Substitutions in an antibody Fv directed at Thiomonas excisionase

The binder covers a largely helical surface of Excisionase/Xis from Thiomonas, spanning a short loop, its flanking helices and a stretch nearer the C-terminus. All structures and binding effects described here are computed, not measured.

Target sequence: MTQTPTQTPPAQTLLTVKTVQQWTQLSRTTIYRLTVSGHLHPVRIGRALRFRRDEIAALMQNGVTTIADNLAP

Starting design: VH: EVQLVQSGAEVKKPGASVKVSCKASGYTFTHHNMYWVRQAPGQGLEWIGEIDPDDGETNFNEKFKSRATLTVDTSTSTAYLELSSLRSEDTAVYYCARGFFSGYWGQGTLVTVSS VL: DIQMTQSPSSLSASVGDRVTITCKASQNIDTLLAWFQQKPGKAPKGLIYSAKKLNSGVPSRFSGSGSGTDFTLTISSLQPEDFATYYCQQYYQPPRTFGQGTKVEIK

Modelled complex:
């Protein structure tokens, strides 16, 4: 099914996991835990996961370290 | 609270190696990358590299890549920097940090390289 | 490598002064810039990330601004504990690079 943006369009820039680690200073395992918990919504391109730039920026604004430390197992 | 406690000062001769430890507590060690930075006396800060403690993957400033080794021991929540082929310009305080902007830094380890 | 250039290298100021420090990146780094304070003999302390977001516990007299290549750190009313060296650092892409530092001294 098609998904239509209702408020803001998704960011056009997609980031690799390595770039997300660079910007958030989190381990790879924590980035995947953020995905499982619903804080991040990556897209799959082939075998790779890609992350929306605006979603990472929003996570950083909201205190990414605090969110990551409070994740459920 | 988050604490990073580093090993004590070292005096080395040129050509030797040094291994600095950084023991972490107060958080889940494998959830945050560990960073290594140095500061020569009277100088600014220089990034050496970083390690993902979950899988051991590293990223280095190219300047150090041939001489630096970053490792972790997850059973003791300890990160290590080893720098080989030391020269006098490697004299510096070496810091570990969990995230630059979070403010969690070790106390620093002075490494002096002199003949 | 992204080169970070701070201005001035040092400045003298009095308690109560407004202090502005600039940092220029050699290429666009978006807002992926942090500011640090360091006192002699101490580890650096993070003040600001994402160009303008204050770390927890940092006094509101500190503020940051800018995007792209030009960034500023402002201390609106300098306090005795603010005499230190300040560094900017980009985390847009490897290698992570710092500015050369700005020493804020007592006038």
């Amino acid at each position: 099914m098609t998904q239509t943006p209702t408020q803001t369009p998704p960011a056009q820039t997609l980031l690799t996991v390595k770039t997300v680690q660079q910007w958030t200073q989190l381990s790879r395992t924590t980035i995947y835990r953020l995905t499982v918990s619903g804080h991040l919504h990556p897209v799959r391109i082939g075998r790779a996961l890609r992350f929306r730039r605006d979603e990472i920026a929003a996570l950083m604004q909201n205190g990414v370290t605090t969110i990551a430390d409070n994740l459920a197992p | 609270e988050v604490q990073l406690v580093q090993s004590g000062a070292e005096v080395k001769k040129p050509g030797a190696s040094v291994k600095v430890s950084c023991k972490a507590s107060g958080y889940t060690f494998t959830h945050h990358n560990m960073y290594w930075v140095r500061q020569a006396p009277g100088q600014g800060l220089e990034w050496i590299g970083e390690i993902d403690p979950d899988d051991g993957e590293t990223n280095f400033n190219e300047k150090f890549k041939s001489r630096a080794t970053l490792t972790v021991d997850t059973s003791t929540s300890t990160a290590y920097l080893e720098l080989s082929s030391l020269r006098s310009e490697d004299t510096a305080v070496y810091y570990c940090a969990r995230g630059f902007f979070s403010g969690y830094w070790g106390q620093g380890t002075l490494v002096t390289v002199s003949s | 490598d992204i080169q970070m250039t701070q201005s001035p290298s040092s400045l003298s100021a009095s308690v109560g002064d407004r202090v502005t420090i600039t940092c220029k990146a050699s290429q666009n780094i978006d807002t992926l810039l942090a500011w640090f304070q360091q006192k002699p003999g101490k580890a650096p302390k993070g003040l600001i990330y994402s160009a303008k977001k204050l770390n927890s516990g940092v006094p509101s007299r500190f503020s940051g601004s800018g995007s792209g290549t030009d960034f500023t750190l402002t201390i609106s009313s300098l306090q005795p504990e603010d005499f230190a060296t300040y560094y900017c650092q980009q985390y847009y892409q490897p290698p992570r690079t710092f500015g050369q530092g700005t020493k804020v001294e007592i006038k």

Binder residues are marked HC (heavy chain) or LC (light chain) and numbered sequentially along each chain; unmarked residues belong to the target. Each mutant is made from, and compared with, the best design so far.

With HC Y35T+F101T and LC D30W+Y91W, predicted association with the target seems to deteriorate. The smaller threonines give up packing on Gln25 (from CDR-H1 and CDR-H3) and Met60 (from CDR-H3). In CDR-L1, LC Trp30 rests against Arg53 but cannot replace the aspartate's salt bridge, while LC Trp91 in CDR-L3 only grazes Gln22 and Trp23. Any of these losses could contribute.

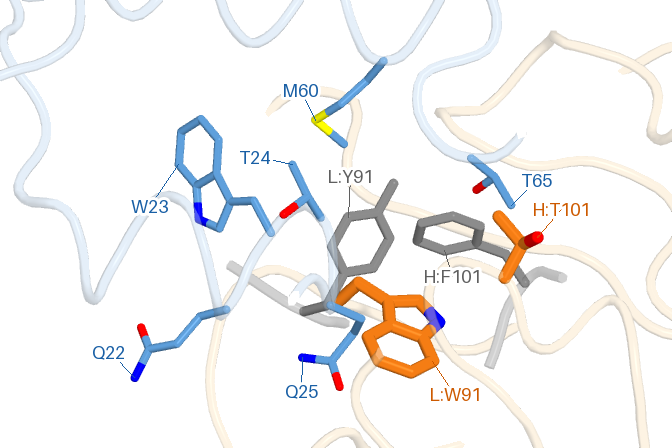
LC Y91W and HC F101T near Gln22, Trp23, Gln25 and Met60, with old side chains gray, new ones orange and target residues blue. These views use one predicted model apiece and draw its polar contacts as dashes; some don't hold up in repeat predictions, and the text doesn't count them.

For HC D52E and LC Y49W, the computed call is greatly weakened binding. In CDR-H2, HC Glu52 retains hydrogen bonds to Gln21 and the Arg28 backbone but stops packing on Ser27, suggesting that the longer acid fits poorly. The framework residue LC Trp49 packs on Met60 and Gln61 but loses the tyrosine's hydrogen bond to the Met60 backbone.

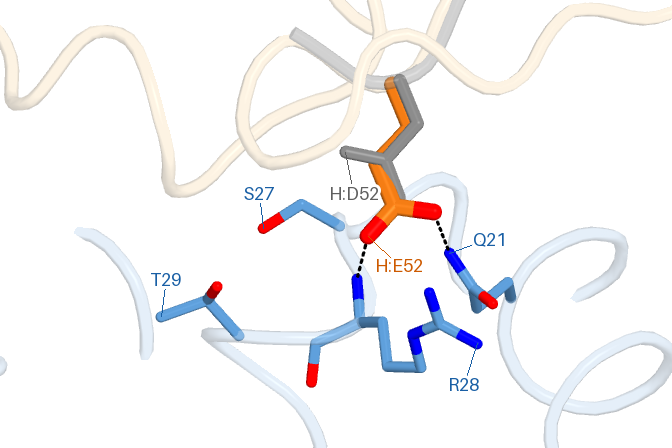
HC D52E beside Gln21, Ser27 and Arg28.

One would expect the HC H32D+D54E and LC D30I+P94A mutant to bind far more weakly. In CDR-H1, HC Asp32 loses the histidine's hydrogen bond to Asp69, which it may repel. LC Ile30 trades the Arg53 salt bridge for packing on Trp23 and Arg53. HC Glu54 in CDR-H2 still meets Thr29, whereas LC Ala94 in CDR-L3 largely lets go of Gln22.

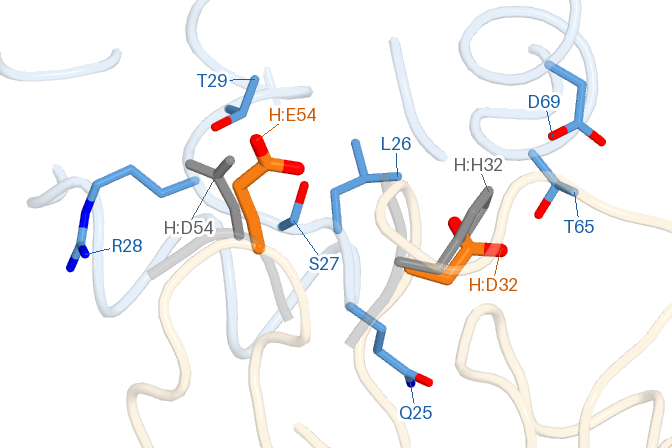
HC H32D+D54E with Ser27, Thr29 and Asp69.

According to the prediction, HC H32Y+N33Y+F101Q with LC Y91F binds better than the starting design. The pose shifts. HC Tyr32 leaves Asp69 to pack on Leu26. HC Tyr33 keeps the asparagine's backbone bond with Gln25, adds a hydrogen bond to Gln21 and packs on Gln25 and Leu26. HC Gln101 exchanges packing for a hydrogen bond to the Met60 backbone, and LC Phe91 moves from Gln22 and Trp23 to Gln25.

Fuller coverage of the target loop plausibly outweighs the lost salt bridges, HC Asp55 to Arg28 and HC Arg98 to Asp69, although no substitution is isolated. All four are carried forward.

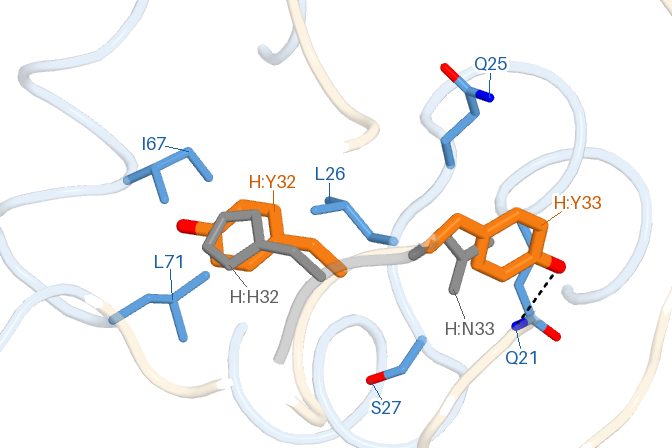
HC N33Y+H32Y near Gln21, Gln25 and Leu26, with the old binder laid onto the new pose.

The HC Y32I+Y33L+F100T+Q101Y mutant should, by computation, bind about as well as the best design so far, and is not kept. HC Ile32 moves from Leu26 to Ala68, while HC Leu33 preserves the loop packing and backbone bond but not the hydrogen bond to Gln21. In CDR-H3, HC Thr100 replaces the phenylalanine's packing on Thr24, Leu26 and Met60 with contacts that include hydrogen bonds to Gln25 and Thr65. HC Tyr101 packs on Met60 instead of bonding to it. Gains and losses appear to cancel.

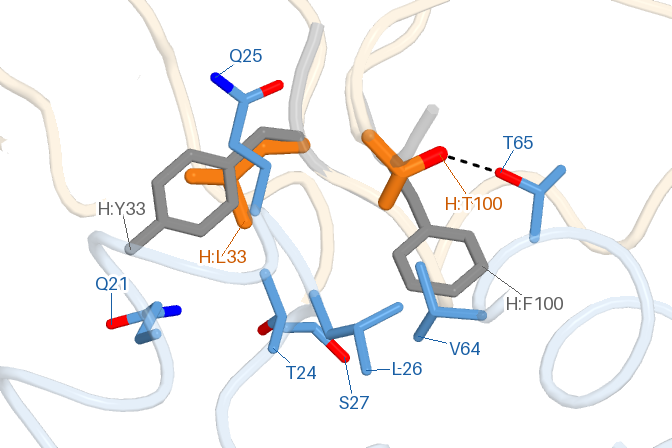
HC F100T+Y33L with Gln21, Gln25, Leu26 and Thr65.

Following HC Y32M and LC F91H+Q93S+P94A, modelled binding is essentially unaltered, so the best design stands. HC Met32 maintains the Leu26 packing and reaches Thr65, suggesting that a flexible nonpolar side chain can serve here. LC His91 swaps Gln25 packing for a hydrogen bond to the Trp23 backbone. LC Ser93, like the glutamine before it, scarcely reaches Gln22, and LC Ala94 gives up the proline's packing there.

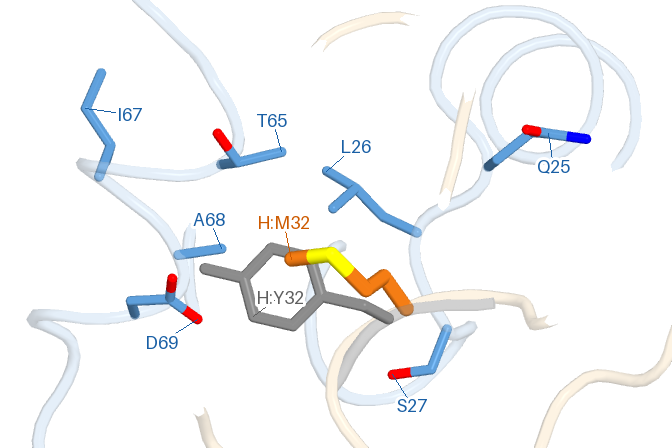
HC Y32M near Leu26 and Thr65.

With HC Q101I and LC D30V, association seems to decline in the model. HC Ile101 cannot make the glutamine's side-chain hydrogen bond to the Met60 backbone and finds no stable contact. LC Val30 still packs on Trp23 but forfeits the Arg53 salt bridge. Both remove polar interactions without adding packing of their own, a likely reason for the decline.

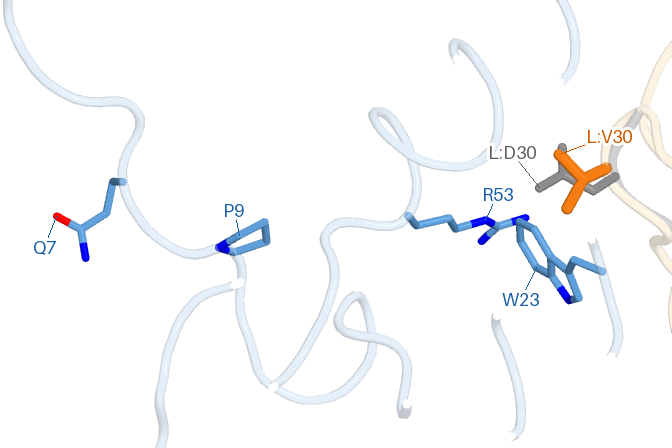
LC D30V beside Trp23 and Arg53.

The computed call for HC H31N+F100D and LC L32D+K52D is much weaker binding. HC Asn31 in CDR-H1 keeps backbone bonds to Ser27 and Thr30, and LC position 52 in CDR-L2 remains peripheral. HC Asp100 hydrogen-bonds to Thr65 but abandons Thr24, Leu26 and Met60. LC Asp32 in CDR-L1 bonds to Trp23 but loses the leucine's Met60 contact. Placing carboxylates against this rather nonpolar surface probably costs more in desolvation than those bonds repay.

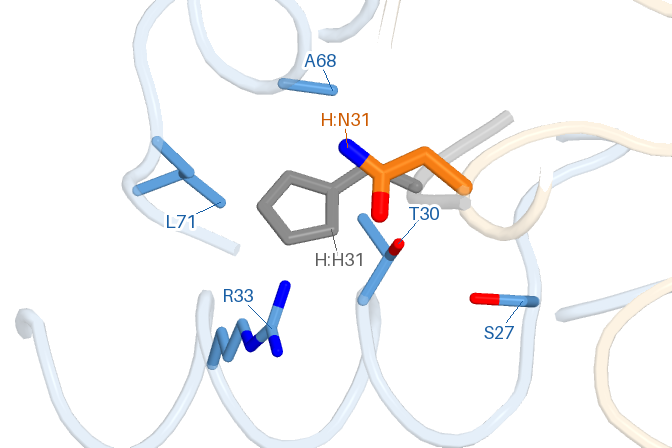
HC H31N with Ser27 and Thr30.

One would expect the LC K52T+K53R mutant to bind about as tightly as the best design so far, which it does not displace. LC Thr52 is as marginal as the lysine was. LC Arg53 keeps the packing on Gln61 and adds a hydrogen bond to its backbone, apparently worth little at this edge of the interface.

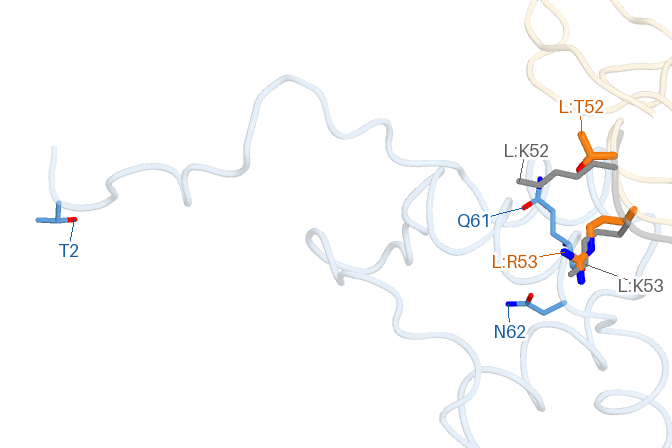
LC K53R+K52T near Gln61.

According to the prediction, HC F100Y with LC K53R binds much as the best design so far does, and neither substitution is retained. HC Tyr100 stays on Thr24 and Met60, exchanges Leu26 for Val64 and Thr65, and makes a backbone hydrogen bond to Gln25. LC Arg53 simply packs on Gln61, as lysine does. Both conservative changes seem tolerated.

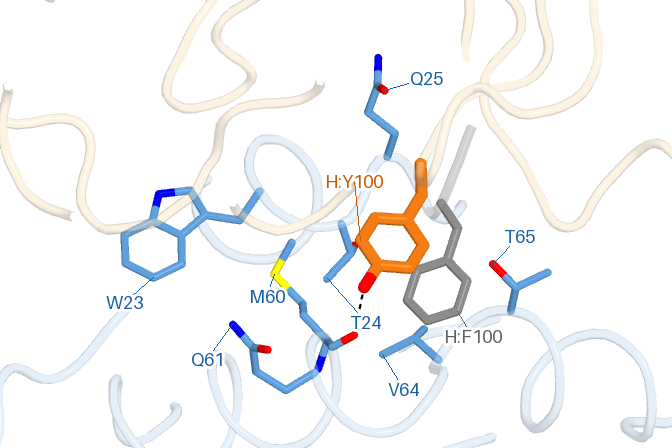
HC F100Y among Thr24, Gln25, Met60, Val64 and Thr65.

The HC F100Y+S102P and LC K52T+Q93S mutant should also leave predicted affinity roughly level, and is set aside. Here HC Tyr100 leaves the phenylalanine's partners to hydrogen-bond to the Trp23 backbone and pack on Gln25, so its placement appears variable. HC position 102 in CDR-H3 and LC positions 52 and 93 make little or no contact before or after.

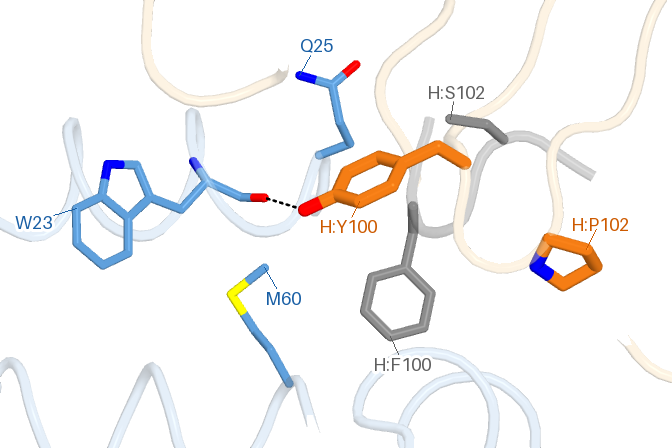
HC F100Y+S102P with Trp23, Gln25 and Met60, the old binder laid onto the new pose.

Following HC D54G and LC F91L, predicted binding is enhanced, and both substitutions are carried forward. HC Gly54 gives up the aspartate's packing on Ser27 and hydrogen bond to Thr29, while LC Leu91 only brushes Gln25, where the phenylalanine packed. These losses do not explain the gain. Nearby, however, HC Tyr33 now packs on Ser27 and HC Asp52 regains its bond to the Arg28 backbone, so smaller side chains may let their neighbors settle.

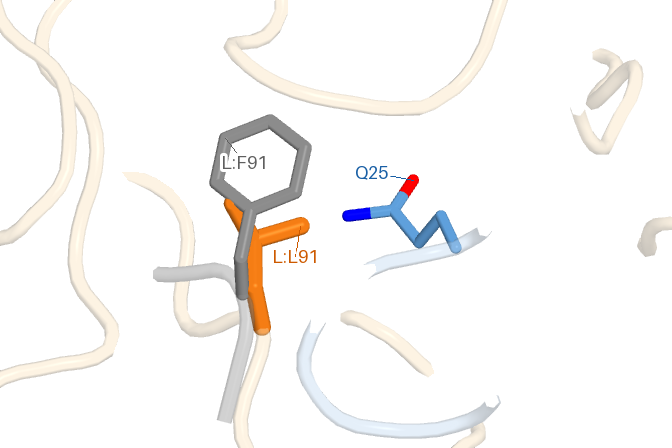
LC F91L beside Gln25.

With HC H31Y+F100D, modelled association seems to deteriorate sharply. HC Tyr31 preserves the backbone bonds to Ser27 and Thr30 and adds contacts with Arg33, Leu71 and Ala72. HC Asp100 again bonds to Thr65, losing the phenylalanine's packing on Leu26, Met60, Gly63 and Val64, and HC Gln101 releases the Met60 backbone. The aspartate is the likelier cause, although both mutants containing it also alter HC position 31.

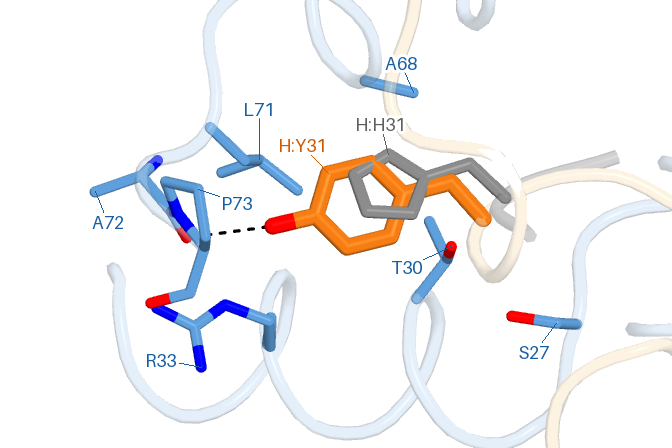
HC H31Y near Ser27, Thr30, Arg33, Leu71 and Ala72.

For HC D52Y and LC D30L, the computed call is greatly weakened binding. No reliable pose emerges, so new contacts cannot be assigned. The substitutions remove one aspartate that bonds to Gln21 and the Arg28 backbone and another that pairs with Arg53. Tyrosine, like glutamate, may be too large for HC position 52.

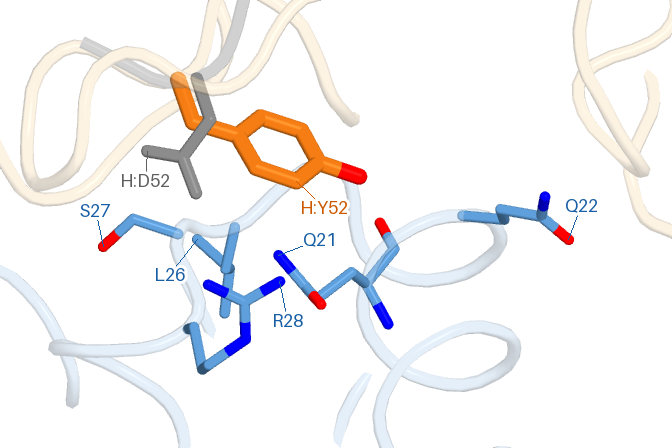
HC D52Y with Gln21, Ser27 and Arg28, in an uncertain pose.

One would expect HC F100M with LC L32Q+S50G+K53R to bind more weakly than the best design so far. HC Met100 makes a backbone hydrogen bond to Gln25 but loses the phenylalanine's packing, and the bond from HC Gln101 to Met60 disappears. LC Gln32 packs on Trp23 and Met60 as leucine does. In CDR-L2, LC Gly50 and LC Arg53 gain hydrogen bonds to Gln61, which apparently fail to offset the CDR-H3 losses.

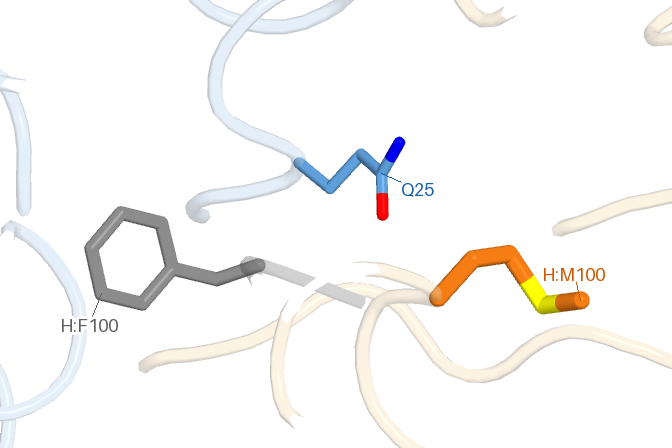
HC F100M near Gln25, with the old binder laid onto the new pose.

The best design overall carries HC H32Y+N33Y+D54G+F101Q and LC Y91L. Its interface is confidently modelled, and it is predicted to bind far better than the starting design.

Final design: VH: EVQLVQSGAEVKKPGASVKVSCKASGYTFTHYYMYWVRQAPGQGLEWIGEIDPGDGETNFNEKFKSRATLTVDTSTSTAYLELSSLRSEDTAVYYCARGFQSGYWGQGTLVTVSS VL: DIQMTQSPSSLSASVGDRVTITCKASQNIDTLLAWFQQKPGKAPKGLIYSAKKLNSGVPSRFSGSGSGTDFTLTISSLQPEDFATYYCQQLYQPPRTFGQGTKVEIK

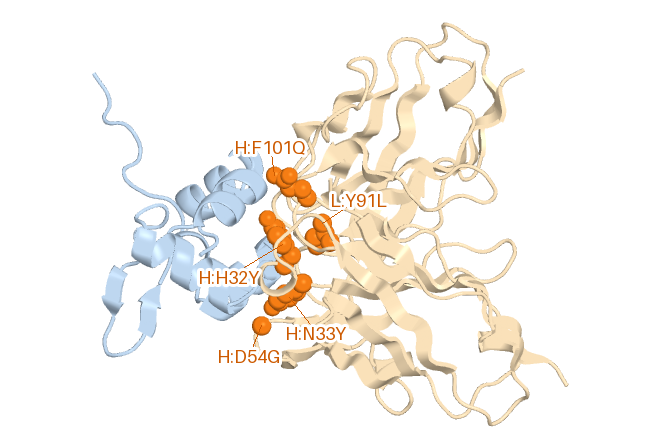
The final complex, with the target pale blue, the binder pale orange and side chains that differ from the start as orange spheres.

The predictions favor a binder that grips the Gln25–Ser27 loop through backbone bonds from HC positions 30, 31 and 33, with large uncharged side chains at HC 32 and 33. They favor the short HC Asp52 against Gln21 and Arg28, and do best with glycine at HC 54 alongside leucine at LC 91. Around Met60, phenylalanine or tyrosine suits HC 100, with glutamine at HC 101 to bond to the target backbone. LC Leu32 and LC Tyr92 cover Trp23, while LC Asp30 pairs with Arg53; every mutant lacking that aspartate is predicted to bind less well.

Since substitutions always come in groups, these preferences are inferences. The predictions argue against enlarging HC 52 and against aspartate at HC 32, HC 100 or LC 32. They show little reward for extra hydrogen bonds to Gln61, for restoring the Asp69 salt bridge, or for changing the peripheral LC positions 52 and 93.